User: Which surface does this minibinder cover on its target, the molybdopterin synthase sulfur carrier subunit from Gammaproteobacteria?

Target: MLKVCLSGPLKGAADGAASVSINALTIRELLRKLVTQYPDMQHQLDDGIAVSVNGEIFRDSWSEEIPEGAEVFLLPRIQGG

Starting binder: SRELRRLLRQVERTEDPREVLRLHDRVIRIVDAAHRAGVRFTPRYLRSLRGLRDEARRREPGITPQQLENYKFLLMGNISAAIRLMQ

A model of the two together, with the target as the first chain:
């Protein structure tokens, strides 16, 4: 079970939640489950996001495995990028 | 690591982008010293930590509140991971 921390912009798509718990083995599975539970999250993913897994930052490579018990941070990739 | 926990709280509290950059540099020094002493940070972790600082330094002039929030959010994740590795 992963603790997924959401940045301010992403909280709105998750009904204001600052974090959610999700069971996933890869970043791709994590993002798919997020959209299933919070459909408005799809817009955020389409605009581009960054994913931090135990401090390692991924901007693609969604097939990457997530270690058990990892701390995950999600935020818009954005701005100036 | 007690110093990293203090830095984590300081990053969370500050609203000054230049102070966040100073705190970030201190985190890098601590991580580098721990890495030299044998703590196993992955190459991607180390690139993420340094890359985040370089990006933030380029953006600091005129950084928006949202850009600052994103920067702090990622830095706090970096610090949290280092704390867990150094336990």
């Amino acid at each position: 079970m992963l603790k997924v921390c959401l940045s301010g912009p992403l909280k709105g798509a998750a009904d204001g939640a600052a974090s959610v718990s999700i069971n996933a083995l890869t970043i791709r599975e994590l993002l798919r489950k997020l959209v299933t539970q919070y459909p408005d999250m799809q817009h955020q993913l389409d605009d581009g996001i960054a994913v931090s897994v135990n401090g390692e930052i991924f901007r693609d490579s969604w097939s990457e495995e997530i270690p058990e018990g990892a701390e995950v941070f999600l935020l818009p990739r954005i701005q100036g990028g | 690591s007690r110093e990293l926990r203090r830095l984590l709280r300081q990053v969370e509290r500050t609203e000054d982008p230049r102070e966040v950059l100073r705190l970030h540099d201190r985190v890098i020094r601590i991580v580098d010293a721990a890495h030299r002493a044998g703590v196993r940070f992955t190459p991607r972790y180390l690139r993420s930590l340094r890359g985040l600082r370089d990006e933030a330094r380029r953006r600091e002039p005129g950084i928006t509140p949202q850009q600052l929030e994103n920067y702090k959010f990622l830095l706090m994740g970096n610090i949290s991971a280092a704390i867990r590795l150094m336990q």

Expert: Its third and fourth helices lie across the target's strands and adjoining loops, covering hydrophobic target residues I57, F73 and L75 and the exposed backbone around target G55. All structures and outcomes here are computed, with nothing measured. Mutations always refer to the binder, and each variant is compared with the reference, the best design so far.

User: What does S48Y/Q67N do?

Expert: Binder S48, in helix 3, touches target I57 and hydrogen bonds to its backbone, while Q67, in helix 4, meets target Q79. The variant is predicted to be very damaging. No reliable pose emerges; tyrosine may be too bulky so near the strand.

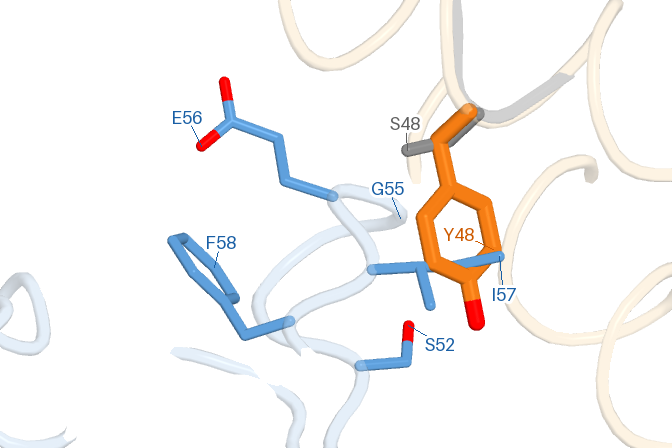
S48Y laid onto the earlier pose near target E56, I57 and F58, with the old side chain gray, the new orange and target residues blue. Dashes in these pictures mark polar contacts in a single prediction; only those that persist from model to model count as bonds in the text.

User: And S48D/R59F?

Expert: Binder S48 holds target I57, and binder R59, also in helix 3, grazes the target's tail at I78 to G80. The calculation strongly favors this pair, which becomes the reference. Aspartate keeps serine's contacts, and phenylalanine rests against target Q79 and G80. A flat ring may suit that exposed backbone, though neither mutation is isolated.

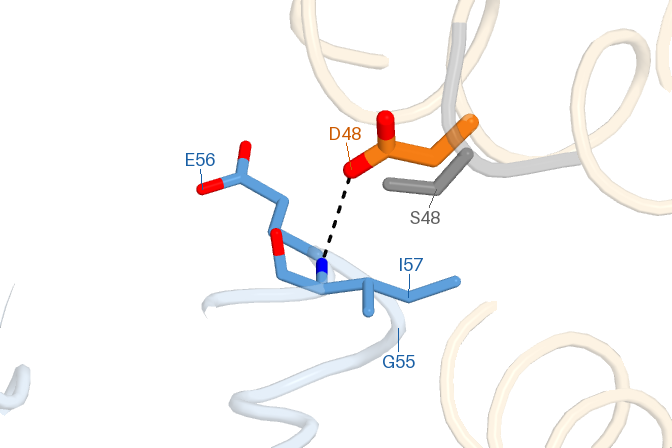
S48D beside target G55, E56 and I57.

User: What about R44Y/Q67T/N70W?

Expert: Binder R44, in helix 3, lies against target E56 and F58 and bonds to the I57 backbone. Binder Q67 and N70 touch target I78, with N70 also reaching target L75 and bonding to the P76 backbone. This variant badly underperforms in silico. Its placement is uncertain, perhaps because those backbone bonds depend on the original side chains.

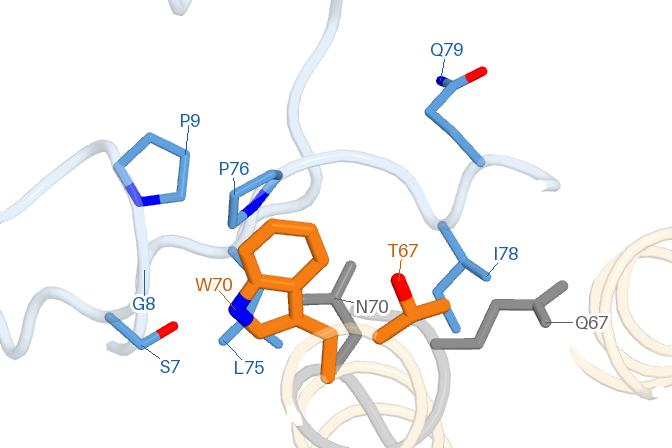
N70W/Q67T near target L75, P76, I78 and Q79.

User: How does F59M/N70Y fare?

Expert: Binder F59 covers target Q79 and G80, and N70 bonds to target P76. The pair is expected to reduce affinity sharply. Methionine only brushes target I78, while tyrosine trades the backbone bond for one to target R59. A looser hold on the tail may be responsible.

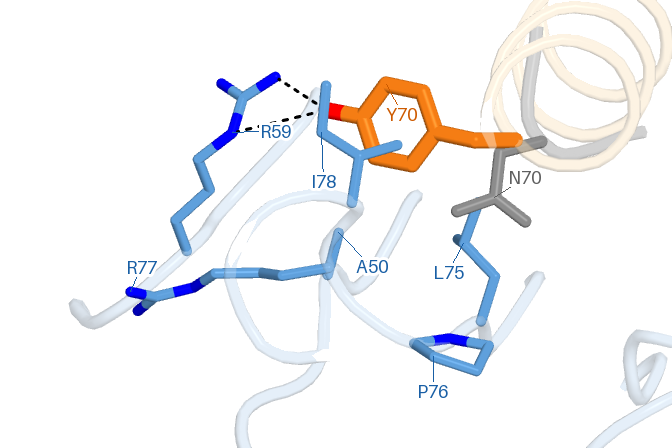
N70Y among target R59, L75, P76, R77 and I78.

User: What happens with R44P/F59W/R84Y?

Expert: Binder R44 bonds to target I57, F59 meets the tail, and R84, in helix 4, bonds to the target G69 backbone. The combination is heavily disfavored by the calculation. No dependable complex is modelled; proline cannot replace arginine's hydrogen bond and might disturb the helix.

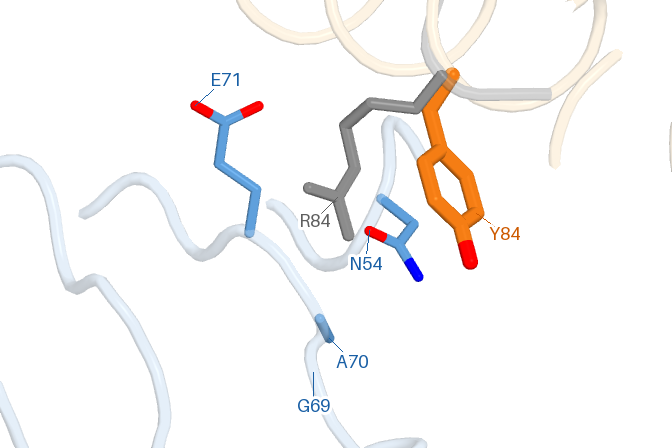
R84Y laid onto the earlier pose near target N54, G69 and E71.

User: And N70S/G77A?

Expert: Binder N70 contacts target L75, P76 and I78, while G77, in helix 4, scarcely reaches target G55 and F73. The variant underperforms in silico. Alanine gains contact with target F73, but serine retains only target I78, probably being too short for the backbone bond.

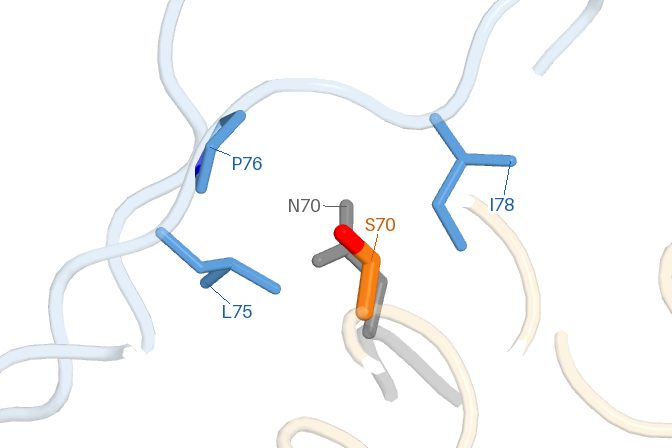
N70S beside target L75, P76 and I78.

User: What about F73M/L74M/R84H?

Expert: Binder F73 sits against target C5, L6, S7, F73 and L75; binder L74 meets target I57 and L75; and R84 bonds to target G69. A large loss of affinity is expected. The binder finds no convincing position, possibly because flexible methionines fit this hydrophobic patch less well.

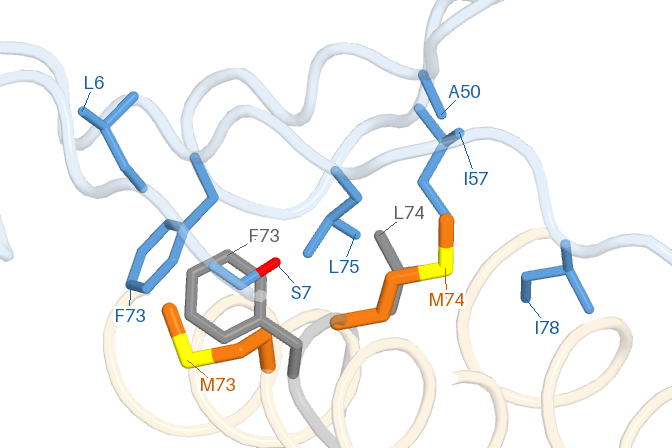
F73M/L74M facing target L6, I57, F73 and L75.

User: How does E15R/N78Q/A81Y do?

Expert: Binder E15, in a loop, has no lasting target contact. In helix 4, N78 skims target G55 and A81 touches target N54. The set is predicted to be advantageous and becomes the reference. Glutamine bonds to the target G55 backbone and tyrosine stays on target N54, although binder E69 loses its bond to target G8. Glutamine's extra reach is a plausible cause, but the mutations share the credit.

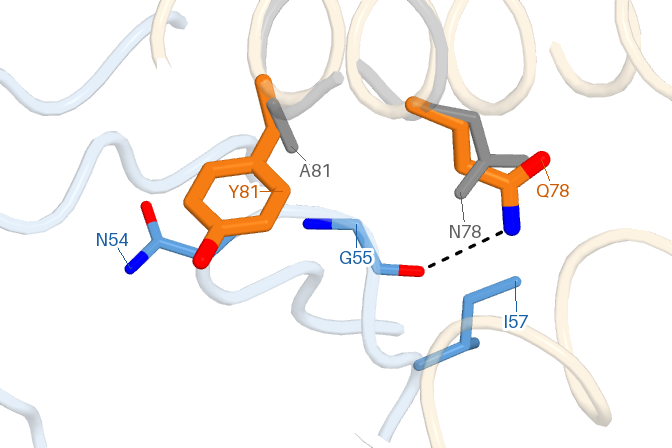
A81Y/N78Q beside target N54, G55 and I57.

User: And D48N/E69S/R84E?

Expert: Binder D48 and R84 bond to the target backbone at I57 and G69, while binder E69 now lacks a steady partner. The calculation strongly disfavors the variant and leaves its pose unresolved. The new glutamate might be repelled by nearby target E71.

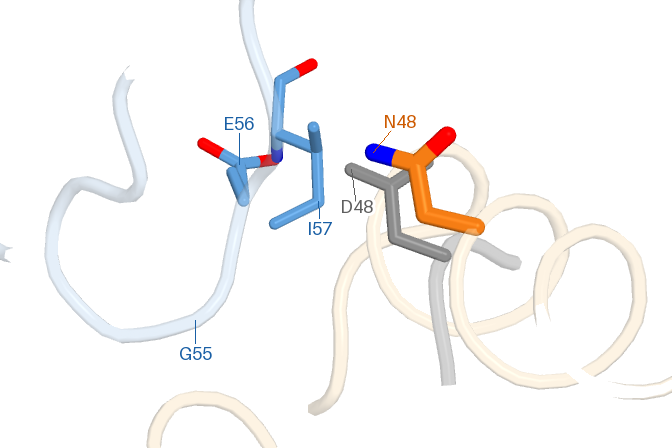
D48N near target G55, E56 and I57.

User: What does F73V/R84V do?

Expert: Binder F73 covers the patch around target F73 and L75, and R84 reaches target G69. These substitutions are predicted to be severely damaging. There is no trustworthy pose, but valine is short and a poor helix former, so it probably replaces neither well.

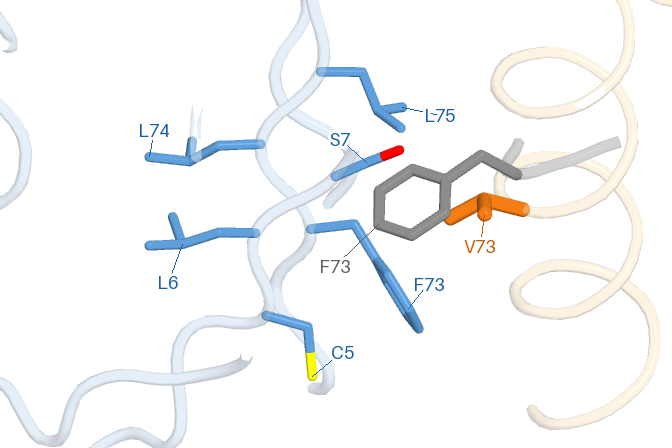
F73V facing target C5, L6, S7, F73 and L75.

User: What about G77A/Q78N?

Expert: Binder G77 lightly touches target G55 and F73, and Q78 bonds to target G55. This pair is disfavored by the calculation. Alanine again meets target F73, but asparagine loses the backbone bond and binder D48 loses its packing against target I57. That suggests length matters at binder position 78.

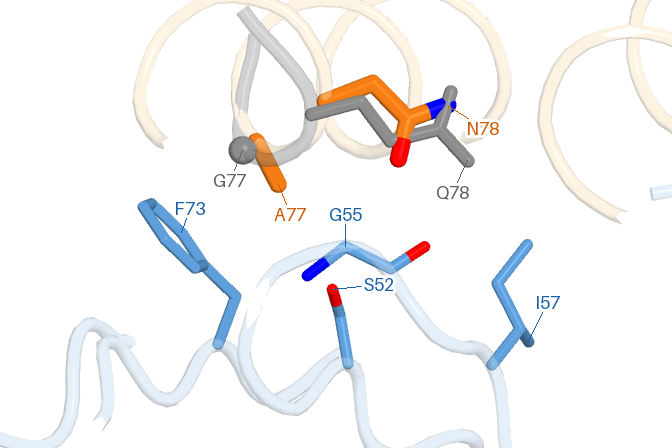
G77A/Q78N near target G55, I57 and F73.

User: And Y45H/F59Q?

Expert: Binder Y45, in helix 3, rests on target G55, and F59 now lies on target G80 and G81. Predicted affinity falls steeply. Histidine preserves its contact, whereas glutamine merely grazes target I78, so weaker tail packing is the likelier cause.

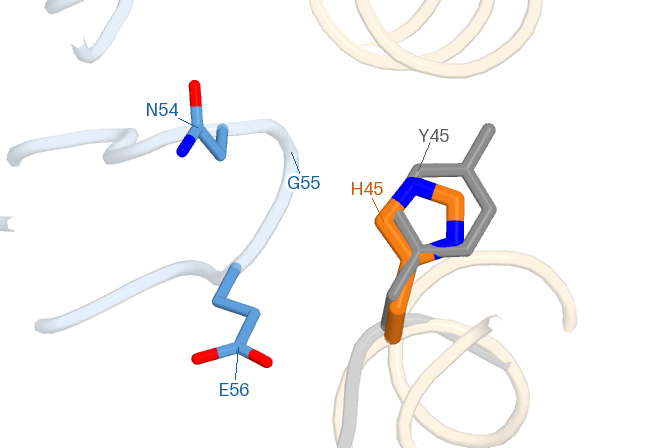
Y45H beside target N54, G55 and E56.

User: How does N70I/Q78F fare?

Expert: Binder N70 and Q78 bond to the target backbone at P76 and G55. In silico, the variant underperforms by a wide margin. No clear binding mode appears, plausibly because neither new side chain can hydrogen bond.

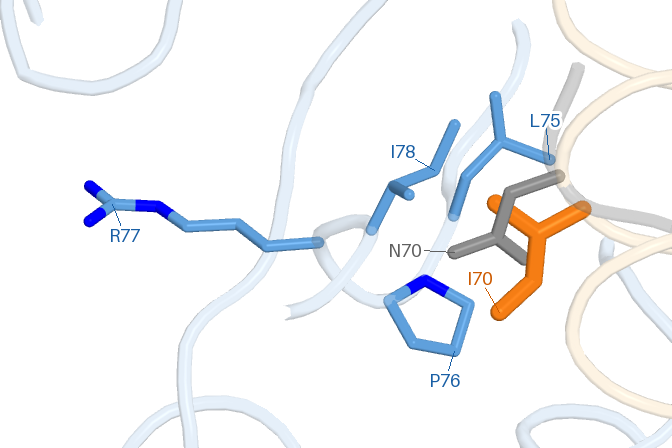
N70I near target L75, P76 and I78.

User: What happens with D25R/G77A?

Expert: Binder D25, in helix 2, makes no stable target contact, and G77 hardly reaches target G55 and F73. The pair is expected to enhance affinity and becomes the reference. Alanine settles against target F73, binder Y81 gains a backbone hydrogen bond with target E71, and arginine has no steady partner. Alanine may fill a gap and stabilize the helix. Its earlier setbacks could reflect the accompanying mutations, though D25R may also contribute here.

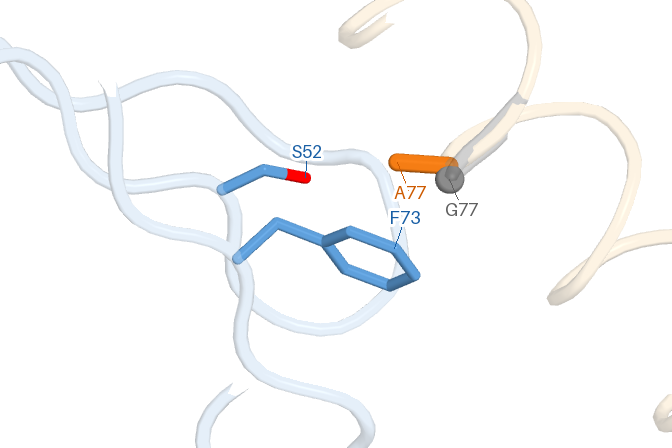
G77A beside target S52 and F73.

User: And F59R/Y81A?

Expert: Binder F59 touches target G80, while Y81 contacts target N54 and E71. The change is predicted to be tolerated, with essentially no difference, so the reference stays. Arginine still covers target G80 and alanine target N54, though binder R84 loses a salt bridge to target E71. Neither ring appears essential.

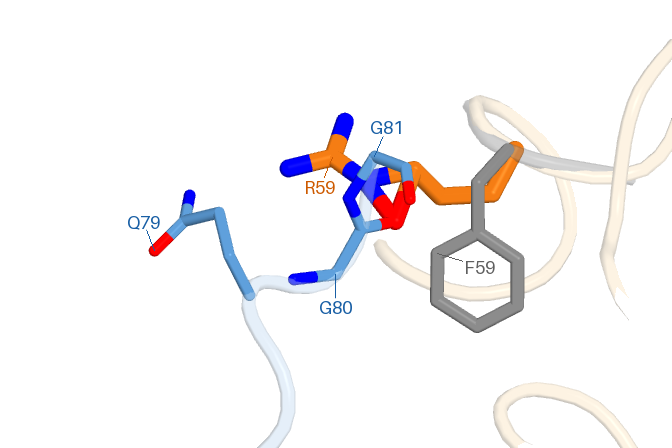
F59R along target Q79, G80 and G81.

User: What about R44A/Y45N/D48Y?

Expert: These binder residues line target G55 to F58, with R44 and D48 bonding to the I57 backbone. Replacing them is predicted to be highly damaging. The binder shifts: asparagine bonds to target G55 and I57, and tyrosine meets target A50, I57 and L75, but alanine makes little contact. Binder E55 also loses its salt bridge to target R59. The new contacts apparently cannot repay those lost.

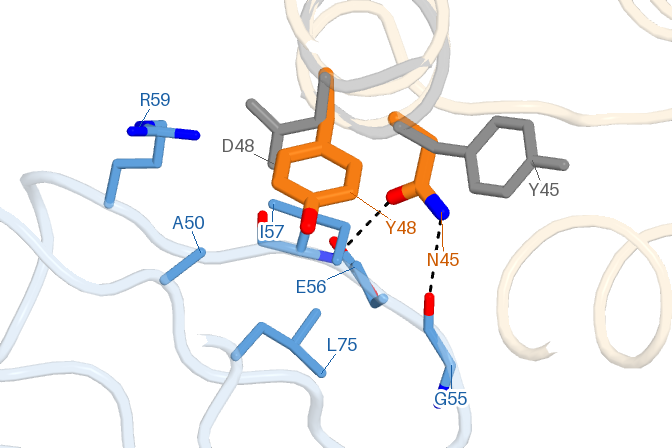
D48Y/Y45N near target A50, G55, I57 and L75, with the old binder laid onto the new pose.

User: How does R44I/D48H do?

Expert: Binder R44 and D48 both bond to target I57, and R44 also covers target E56 and F58. The calculation disfavors this markedly. Histidine keeps its backbone bond, but isoleucine touches only target E56, which points to the missing arginine as a likely cause.

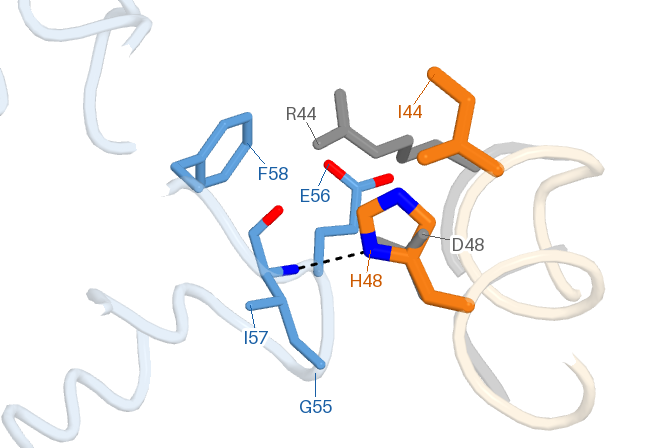
D48H/R44I beside target E56, I57 and F58.

User: And D48F/F59L/N70F?

Expert: Binder D48 and N70 bond to target I57 and P76, and F59 rests on target G80. The variant is expected to reduce affinity greatly. It cannot be placed reliably, perhaps because bulky nonpolar rings replace backbone partners.

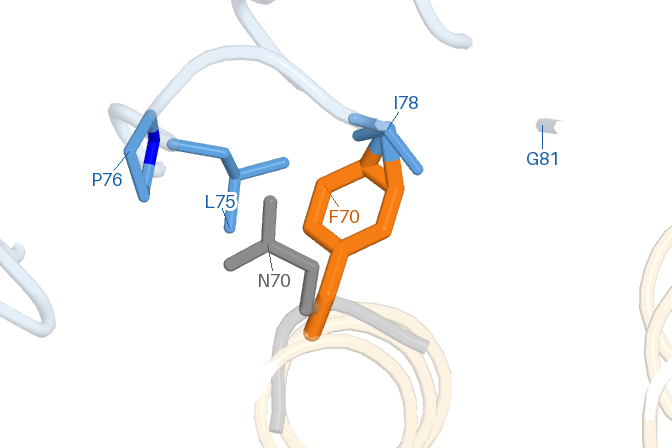
N70F near target L75, P76, I78 and G81.

User: Which design is best overall?

Expert: The one carrying E15R/D25R/S48D/R59F/G77A/N78Q/A81Y, which far outperforms the start in silico and has a confidently predicted interface.

Final binder: SRELRRLLRQVERTRDPREVLRLHRRVIRIVDAAHRAGVRFTPRYLRDLRGLRDEARRFEPGITPQQLENYKFLLMAQISYAIRLMQ

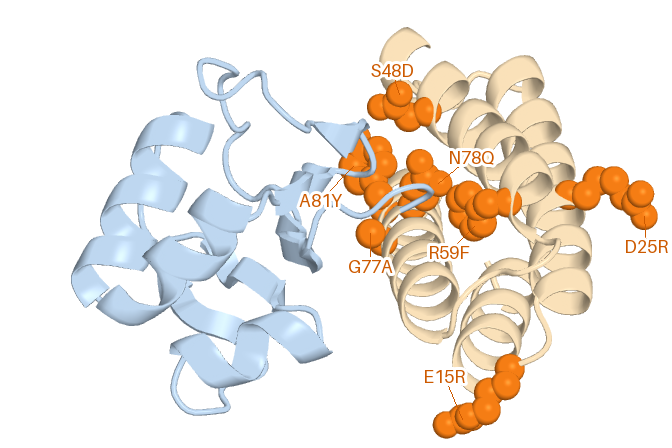
The final complex, with the target pale blue, the binder pale orange and side chains that differ from the start as orange spheres.

User: What does this target want from a binder?

Expert: The predictions favor a hydrophobic center ringed by hydrogen bonds to the target's backbone. Binder F73, L74 and the small A77 cover the patch of target I57, F73 and L75. Around them, a long R44 and compact D48 bond to target I57, the amides N70 and Q78 to target P76 and G55, and a positive R84 to target G69 beside the acidic E71. At binder position 59, phenylalanine or arginine can lie against the target's tail, while position 81 seems more forgiving.

The predictions disfavor variants with rings at binder position 48, methionine or glutamine at 59, a shorter or nonpolar residue at 78, or replacements for binder R44, N70, F73 or R84. Because every variant combines mutations, these preferences for individual positions remain inferences.